# Exploring a minibinder's interface with an integrase domain protein

The target is an integrase catalytic domain-containing protein from Vibrionales.

Target sequence: MLRTIGVIFVSVMLNGCQTSPVESNWLADYRATVISSQLPQELGSVTLVDAKSKANIVTLIFVKKKTLDMDSLIEQVAVSFCDNTEIRLLLESGISYRIITLGKNKIVENLNVISLTQCPH

Starting minibinder: NPNYPPEVLRDVERAAERAEPFIRRAEEEEDEEEEFRRLVRSFPRFGSLEELRRAYAEGGAAGVIIRALQLIDLAQ

Folding the sequences together gives this model.
């Protein structure tokens, strides 16, 4: 909690989240750095090849097997992120995940965003 | 990729060299057991082939991705 935050910020931030943009930026950067240190990582039908942050956004770049329905997979990932205790706390802290999926010829086939506002609960 | 913001295209360009061998591998057929065995070898912090199979049985590919992200974080 930022002790120097005036009453004004608290009143204006009726969005509910108490995490400041500076804290979510730090958290996104830390998360992306940790993930990036383990890459590339094959995860079955997808491979995570890069992770980076900008502001509160963690960008994950995947390569998928040609037959995989990535939209269906990302929908399942989003549900799992929203229901996973540790990752949900990151979403509640203001982190968003931007999922970029590369196909053949390095073409972007999908771009998806997972954020707290997209959680069903 | 003309339909995406410039920052997305820059991120993709920087990832492209790292992605190339995996794009080529993604075009190849591979049985599930070999794929999982290779996954276990490439990510030792995942623990065991049995844990990967359980994550897949519980949540499919998404379950594996989530568990892997948790394990990467625990490495710190």
């Amino acid at each position: 909690m930022l002790r120097t935050i005036g009453v004004i910020f608290v009143s204006v931030m009726l969005n509910g989240c108490q995490t400041s943009p500076v804290e979510s930026n730090w958290l996104a950067d830390y998360r992306a750095t940790v993930i990036s240190s383990q890459l590339p990582q094959e995860l079955g039908s997808v491979t995570l090849v890069d992770a980076k942050s900008k502001a509160n956004i963690v960008t994950l770049i995947f390569v998928k097997k040609k037959t995989l329905d990535m939209d269906s997979l990302i929908e399942q990932v989003a549900v799992s992120f929203c229901d996973n205790t540790e990752i949900r706390l990151l979403l509640e802290s203001g982190i968003s995940y931007r999922i970029i999926t590369l196909g053949k010829n390095k073409i972007v086939e999908n771009l998806n965003v997972i954020s707290l506002t997209q959680c069903p609960h | 990729n003309p339909n995406y913001p410039p920052e997305v295209l820059r991120d993709v360009e920087r990832a492209a060299e790292r992605a190339e061998p995996f794009i080529r591998r993604a075009e190849e057929e591979e049985d599930e057991e070999e794929e999982f065995r290779r996954l276990v070898r490439s990510f030792p912090r995942f623990g065991s082939l049995e844990e990967l199979r359980r994550a897949y049985a519980e949540g499919g590919a998404a379950g594996v991705i989530i568990r892997a992200l948790q394990l990467i974080d625990l490495a710190q």

All structures and binding outcomes here are computed predictions, not measurements.

## The first two helices and the target's strands

Q: Binder Asp11 forms a salt bridge with target Lys52, while binder Glu35 and Leu39 meet the target's Leu43 to Ser45 stretch. What does D11L+E35L+L39A do?

A: Predicted binding is greatly improved, and this variant becomes the baseline, the design that later replacements build on. Binder Leu11 lies against target Lys52 and Thr59, and the other new residues still touch target Gly44 and Leu43. Leucine may suit the hydrocarbon part of the lysine, but no single replacement can claim the gain.

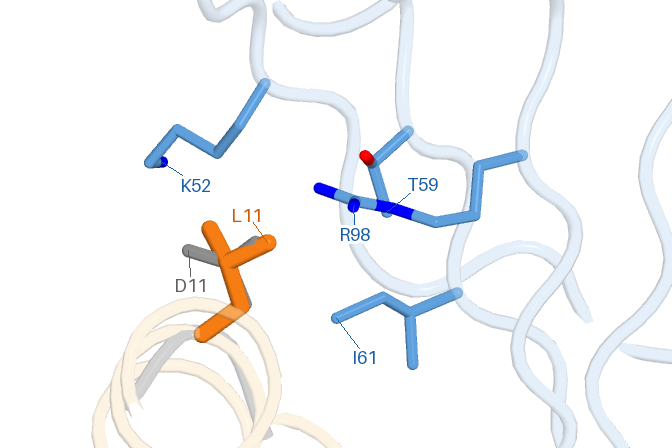
D11L near target Lys52 and Thr59, with the old side chain gray, the new one orange and target residues blue. These views use one predicted model apiece and draw its polar contacts as dashes; the discussion ignores those that don't recur across predictions.

Q: Binder Asn1 hydrogen-bonds to the target backbone at Lys106 and Val108, binder Phe22 nestles among target Pro40, Glu42, Thr47, Val49 and Val63, and binder Phe46 touches target Leu43. How does N1E+F22N+F46M fare?

A: It is predicted to weaken binding sharply and is dropped. Binder Glu1 has no stable partner, binder Asn22 reaches only target Thr47 and Val49, and binder Met46 grazes target Leu43. Removing an aromatic ring from a largely nonpolar patch plausibly contributes.

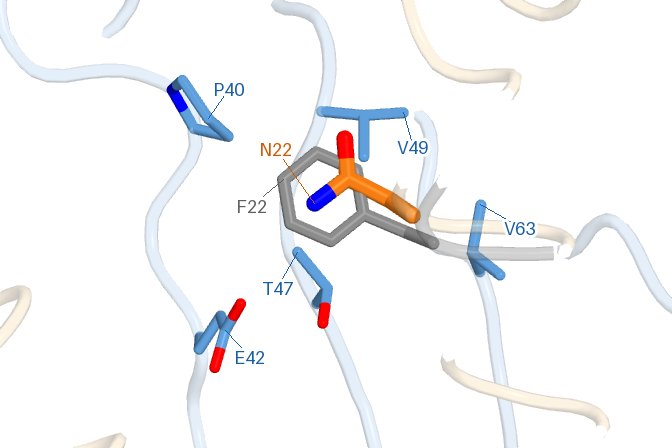
F22N among target Pro40, Glu42, Thr47, Val49 and Val63.

Q: Binder Ala39 touches target Leu43, and binder Leu52 has no lasting target contact. What follows from A39L+L52V?

A: Predicted binding is improved, giving a new baseline. The restored binder Leu39 meets target Leu43 and may cover it better than alanine does. Binder Val52 stays off the interface, though it could act indirectly.

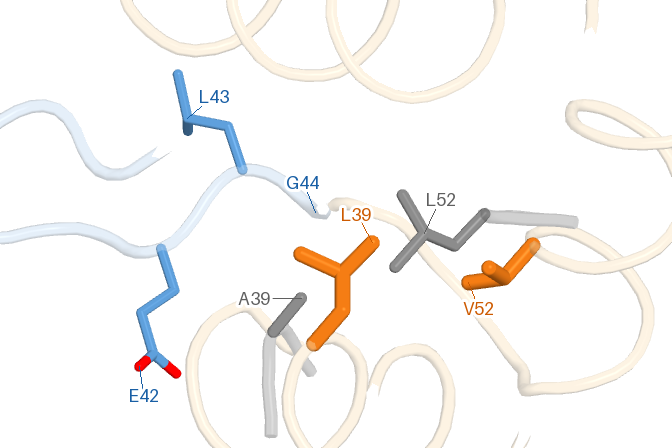
A39L+L52V, shown with target Glu42, Leu43 and Gly44.

Q: Binder Leu11 rests against target Lys52 and Thr59, and binder Leu35 against target Gly44 and Ser45. What happens with L11D+L35E?

A: Predicted binding is reduced, so both leucines stay. Binder Asp11 regains its salt bridge to target Lys52, and binder Glu35 forms one with target Lys65. Exposed charge pairs may not repay the cost of shedding water, although this comparison cannot separate the two positions.

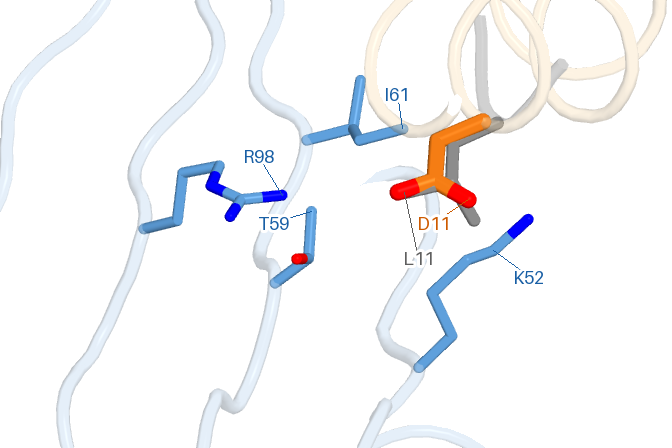
L11D beside target Lys52, Thr59, Ile61 and Arg98.

## The fourth helix and charges along the first

Q: Binder Pro2, Arg14 and Pro44 lack stable target partners, while binder Asp73 forms a salt bridge with target Arg31 and a hydrogen bond with target Tyr97. What is the effect of P2S+R14E+P44L+D73T?

A: The set is predicted to strengthen binding and joins the baseline. Binder Glu14 pairs with target Lys52. Binder Thr73 gives up the salt bridge and the tyrosine bond, keeps a backbone hydrogen bond to target Arg31 and touches target Ile87. Better charge matching or added nonpolar contact could explain the gain; binder Ser2 and Leu44 remain off the interface.

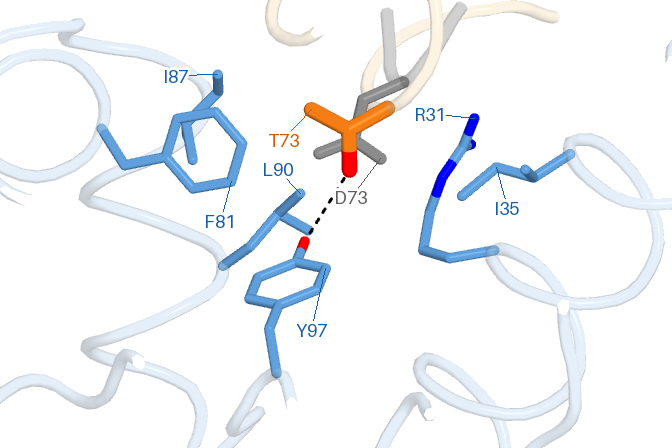
D73T with target Arg31, Ile87 and Tyr97 among the surrounding residues.

Q: Binder Glu7 touches target Lys54 and pairs with target Arg98, and binder Ile72 sits against target Ile35 and Gln41. How does E7Q+I72N compare?

A: Predicted binding is reduced, and the baseline stands. Binder Gln7 disengages, while binder Asn72 still meets target Ile35 and hydrogen-bonds to target Gln41. Either the missing charge or the loss of nonpolar surface may be responsible.

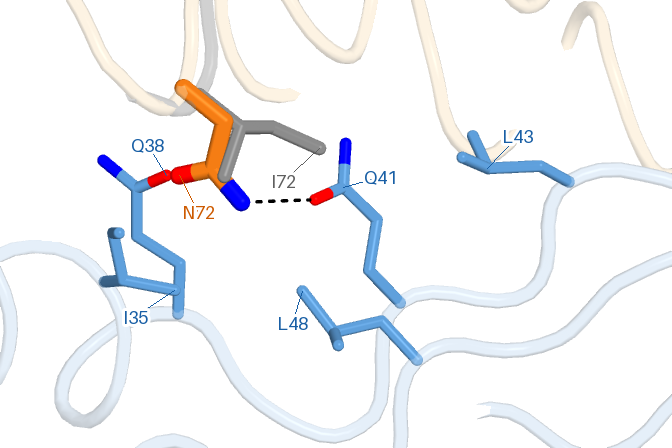
I72N near target Ile35, Gln38 and Gln41.

Q: Binder Arg25 pairs with target Glu42, binder Ala68 touches target Leu43, and binder Gln70 hydrogen-bonds to target Ser80 beside target Phe81 and Ile87. What comes of R25H+A68Y+Q70Y?

A: This variant is predicted to weaken binding and is set aside. Binder His25 loses the salt bridge, binder Tyr68 adds contact with target Gln41, and binder Tyr70 hydrogen-bonds to target Asn84 instead of Ser80. The bulky rings apparently fail to make up for the lost interactions.

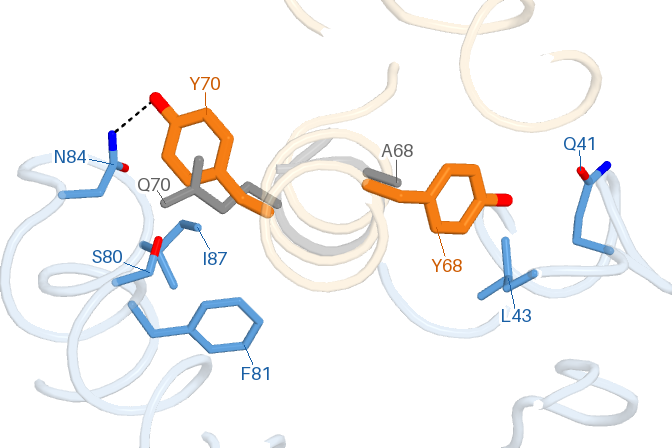
A68Y+Q70Y with target Gln41, Leu43, Ser80, Phe81, Asn84 and Ile87.

Q: Binder Glu14 pairs with target Lys52, and binder Ile66 leans on target Gln76 and Val77. What does E14D+I66T do?

A: Predicted binding is unchanged, and the baseline is kept. Binder Asp14 only brushes target Lys52, and binder Thr66 retains target Val77. The salt bridge from binder position 14 therefore seems dispensable.

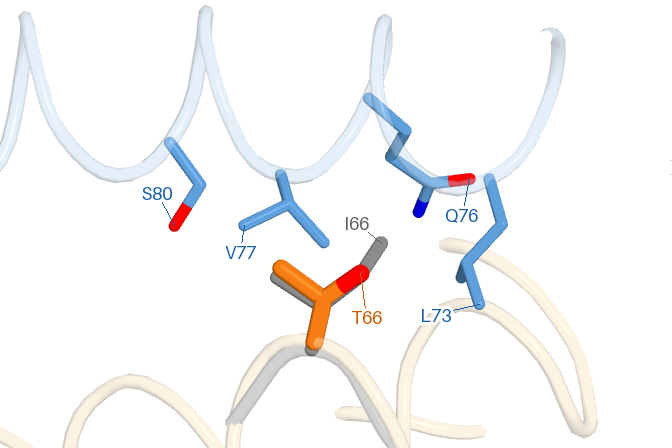
I66T beside target Leu73, Gln76, Val77 and Ser80.

Q: Binder Arg18 pairs with target Asp50, binder Ala19 skims target Val49, Val63 and Leu102, and binder Ile65 fits against target Val46 and Leu73. How does R18Q+A19M+I65N turn out?

A: Predicted binding is greatly reduced, so nothing carries forward. Binder Met19 reaches target Val49 and Leu102, but binder Gln18 loses the salt bridge and binder Asn65 makes only faint contact. A polar amide probably suits that nonpolar patch poorly, and the lost charge pair may add to the cost.

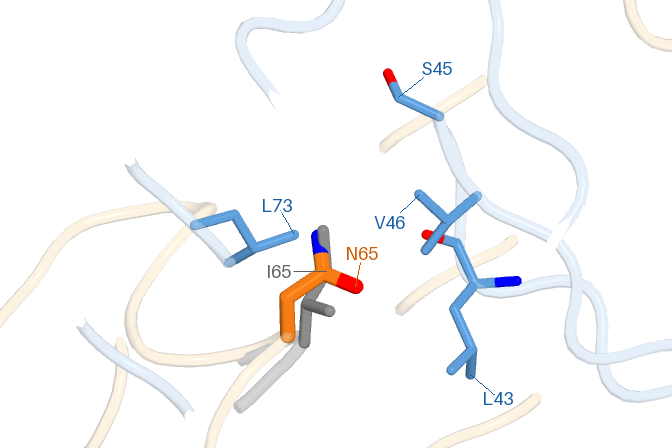
I65N near target Leu43, Val46 and Leu73.

## Around the target's loops

Q: Binder Ile23 touches target Val63, Gly103 and Lys104, and binder Ser42 hydrogen-bonds to the backbone of target Glu42. What about I23Y+S42Q?

A: It leaves predicted binding unchanged and is not adopted. Binder Tyr23 adds contact with target Leu102 and a hydrogen bond to the backbone of target Gly103, while binder Gln42 switches to target Gln41. Losses elsewhere may offset these gains.

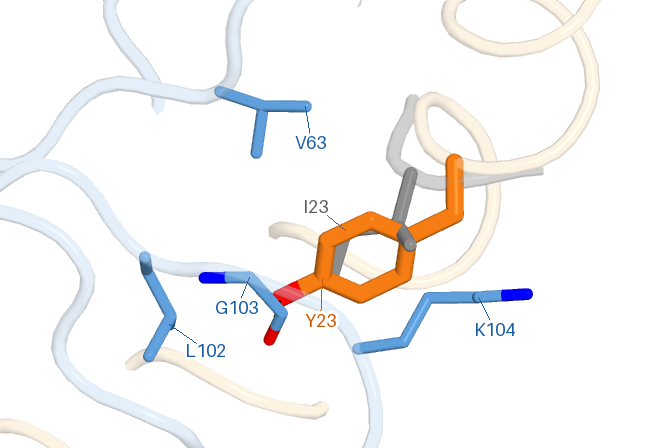
I23Y beside target Val63, Leu102, Gly103 and Lys104.

Q: Binder Ser42 bonds to the backbone of target Glu42, and the backbone of binder Ala75 bonds to target Arg31. What results from S42T+A75L?

A: Predicted binding is unchanged, as is the baseline. Both hydrogen bonds survive, binder Thr42 settles against target Gln41 through Leu43, and binder Leu75 meets target Gln38. The contacts do not explain why this brings no benefit.

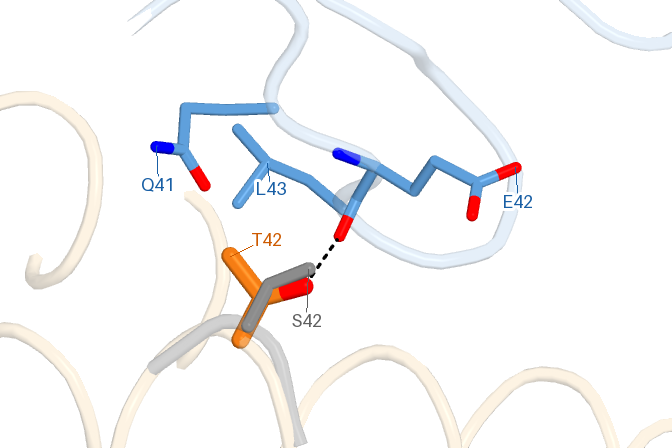
S42T alongside target Gln41, Glu42 and Leu43.

Q: Binder Ala26 touches target Lys65 and bonds to it through the backbone, while binder Ile65 meets target Val46 and Leu73. How does A26Y+I65L fare?

A: The baseline stays, because predicted binding is unchanged. Binder Tyr26 spreads over target Ser45, Val46 and Val63 through Lys65, hydrogen-bonding to target Thr47 and nearby backbone. Binder Leu65 keeps isoleucine's partners, suggesting that either nonpolar shape fits.

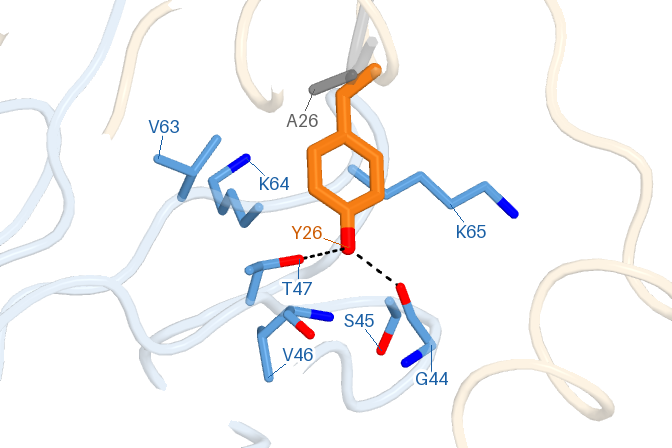
A26Y with target Gly44 through Thr47 and Val63 through Lys65.

## The binder's ends and the length of the first helix

Q: Binder Asn1 bonds to the target backbone at Lys106 and Val108, and binder Arg18 pairs with target Asp50. Binder Ile72 touches target Ile35 and Gln41, and binder Ala75 bonds to target Arg31. What does N1Y+R18M+I72Y+A75N do?

A: It is predicted to weaken binding substantially and is discarded. Binder Tyr1, Met18 and Asn75 all lose their predecessors' polar bonds. Binder Tyr72 trades target Ile35 for target Leu43 and hydrogen-bonds to target Gln41. Any of these shifts could contribute.

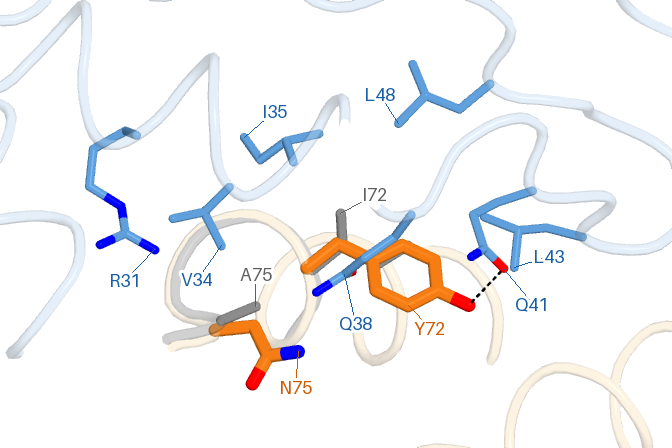
I72Y+A75N near target Arg31, Ile35, Gln38, Gln41 and Leu43.

Q: Binder Ala26 contacts target Lys65, binder Ser42 bonds to target Glu42, and binder Glu58 has no regular target partner. What follows from A26Y+S42A+E58A?

A: Predicted binding is unchanged, and the variant is not kept. Binder Tyr26 again forms its broad network, binder Ala42 loses the hydrogen bond, and binder Ala58 stays clear of the target. The effects may be small or may cancel.

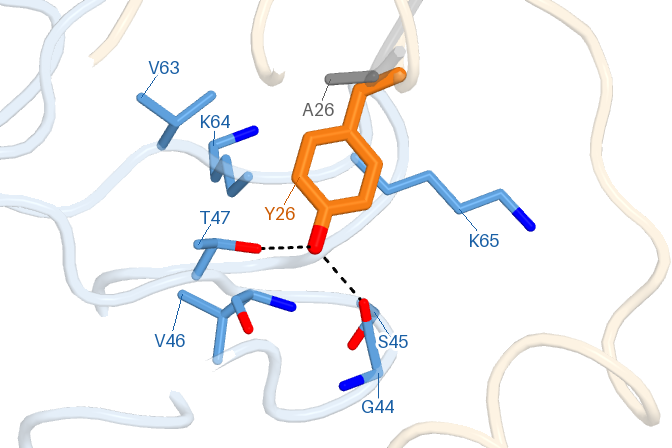
A26Y near target Gly44, Val46, Thr47 and Lys65.

Q: Binder Asn1 bonds to the target backbone, binder Glu7 and Arg25 pair with target Arg98 and Glu42 respectively, and binder Ala68 touches target Leu43. How does N1Y+E7W+R25Q+A68E compare?

A: Predicted binding is sharply reduced, leaving the baseline in place. Binder Tyr1 only grazes target Val108, and both salt bridges vanish, although binder Trp7 lies against target Lys54 and Arg98. Binder Glu68 also puts a charge against nonpolar target Leu43, a possible further penalty.

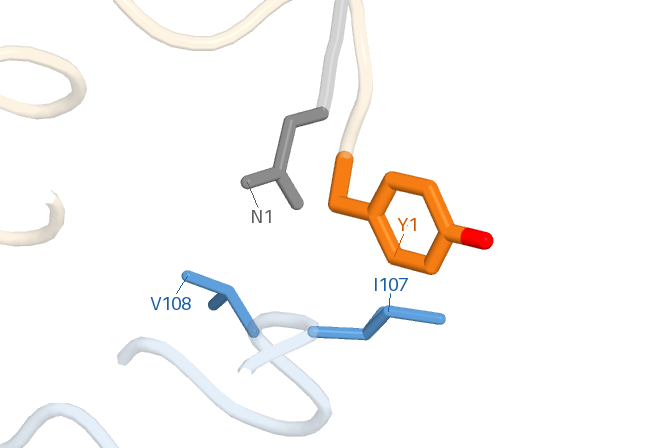
N1Y beside target Ile107 and Val108, with the old binder laid onto the new pose.

Q: Binder Leu9 and Ala62 lack lasting target contacts, binder Leu11 touches target Lys52 and Thr59, and binder Glu27 pairs with target Lys104. What happens with L9Q+L11D+E27L+A62E?

A: The combination is predicted to weaken binding and is dropped. Binder Asp11 pairs with target Lys52 and Arg98, and binder Glu62 meets target Leu73 and Gln76. However, binder Leu27 loses the salt bridge and binder Asn1 loses its bonds to the target backbone, which may outweigh the additions.

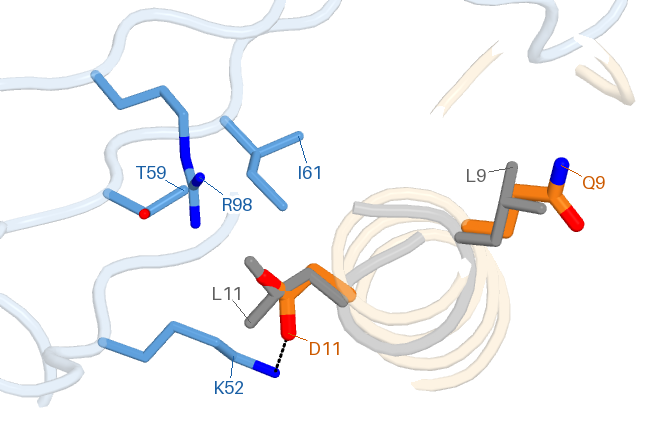
L9Q+L11D, shown with target Lys52, Thr59, Ile61 and Arg98.

Q: Binder Leu11 touches target Lys52 and Thr59, binder Ala26 and Glu30 engage target Lys65, and binder Ser42 bonds to target Glu42. What is the effect of L11D+A26Y+E30D+S42A?

A: Predicted binding is unchanged, so the baseline remains. Binder Asp11 pairs with target Lys52 and binder Tyr26 rebuilds its network. Binder Asp30 swaps a salt bridge for a backbone hydrogen bond, and binder Ala42 makes little contact. Perhaps the tyrosine offsets the loss of leucine, or that loss costs little alone.

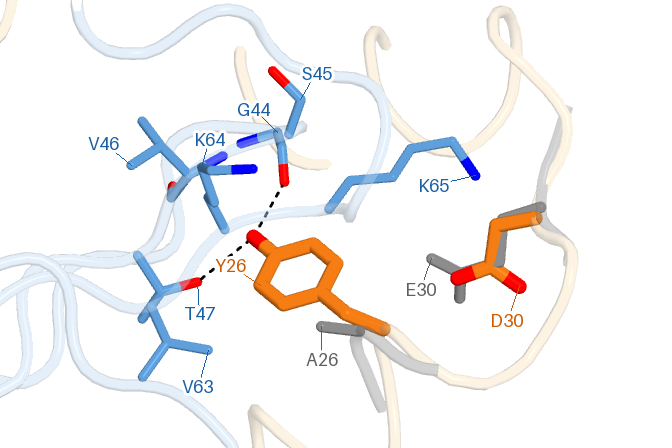
A26Y+E30D with target Gly44 through Thr47 and Val63 through Lys65.

## The whole interface

The best design overall is the fifth variant, which carries P2S+D11L+R14E+E35L+P44L+L52V+D73T relative to the start. Its predicted binding is greatly improved, and its interface is modelled with confidence.

Final sequence: NSNYPPEVLRLVEEAAERAEPFIRRAEEEEDEEELFRRLVRSFLRFGSLEEVRRAYAEGGAAGVIIRALQLITLAQ

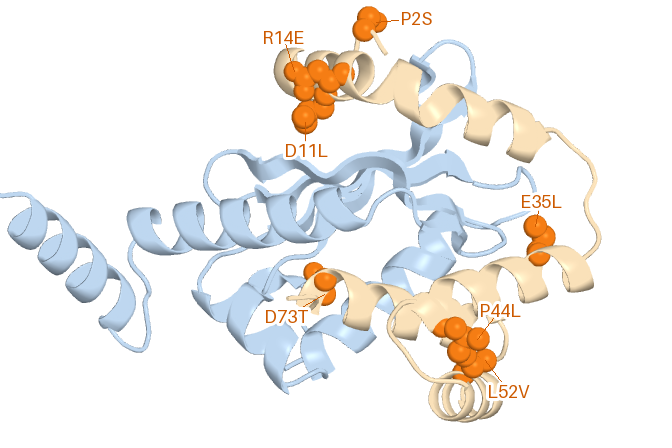
The final complex, with the target pale blue, the binder pale orange and side chains that differ from the start as orange spheres.

The predictions favor nonpolar side chains on the target's nonpolar patches: an aromatic binder Phe22 over target Val49 and Val63, binder Leu39 on target Leu43, isoleucine or leucine at binder position 65 against target Val46 and Leu73, and binder Ile72 by target Ile35. They also prefer binder Leu11 and Leu35, taken together, to acidic residues.

Around these, they favor keeping binder Asn1 on the target backbone, binder Gln70 by target Ser80, and binder Glu7, Arg18 and Arg25 opposite target Arg98, Asp50 and Glu42 respectively. Binder Glu14 and Thr73 belong to a favored set, while extra contacts from binder positions 23, 26 and 42 bring no clear gain.

The predictions disfavor variants with asparagine at binder positions 22, 65 or 72, a bulky or charged residue at binder position 68, or a replaced binder Asn1. Because every variant combines replacements, each of these preferences remains an inference.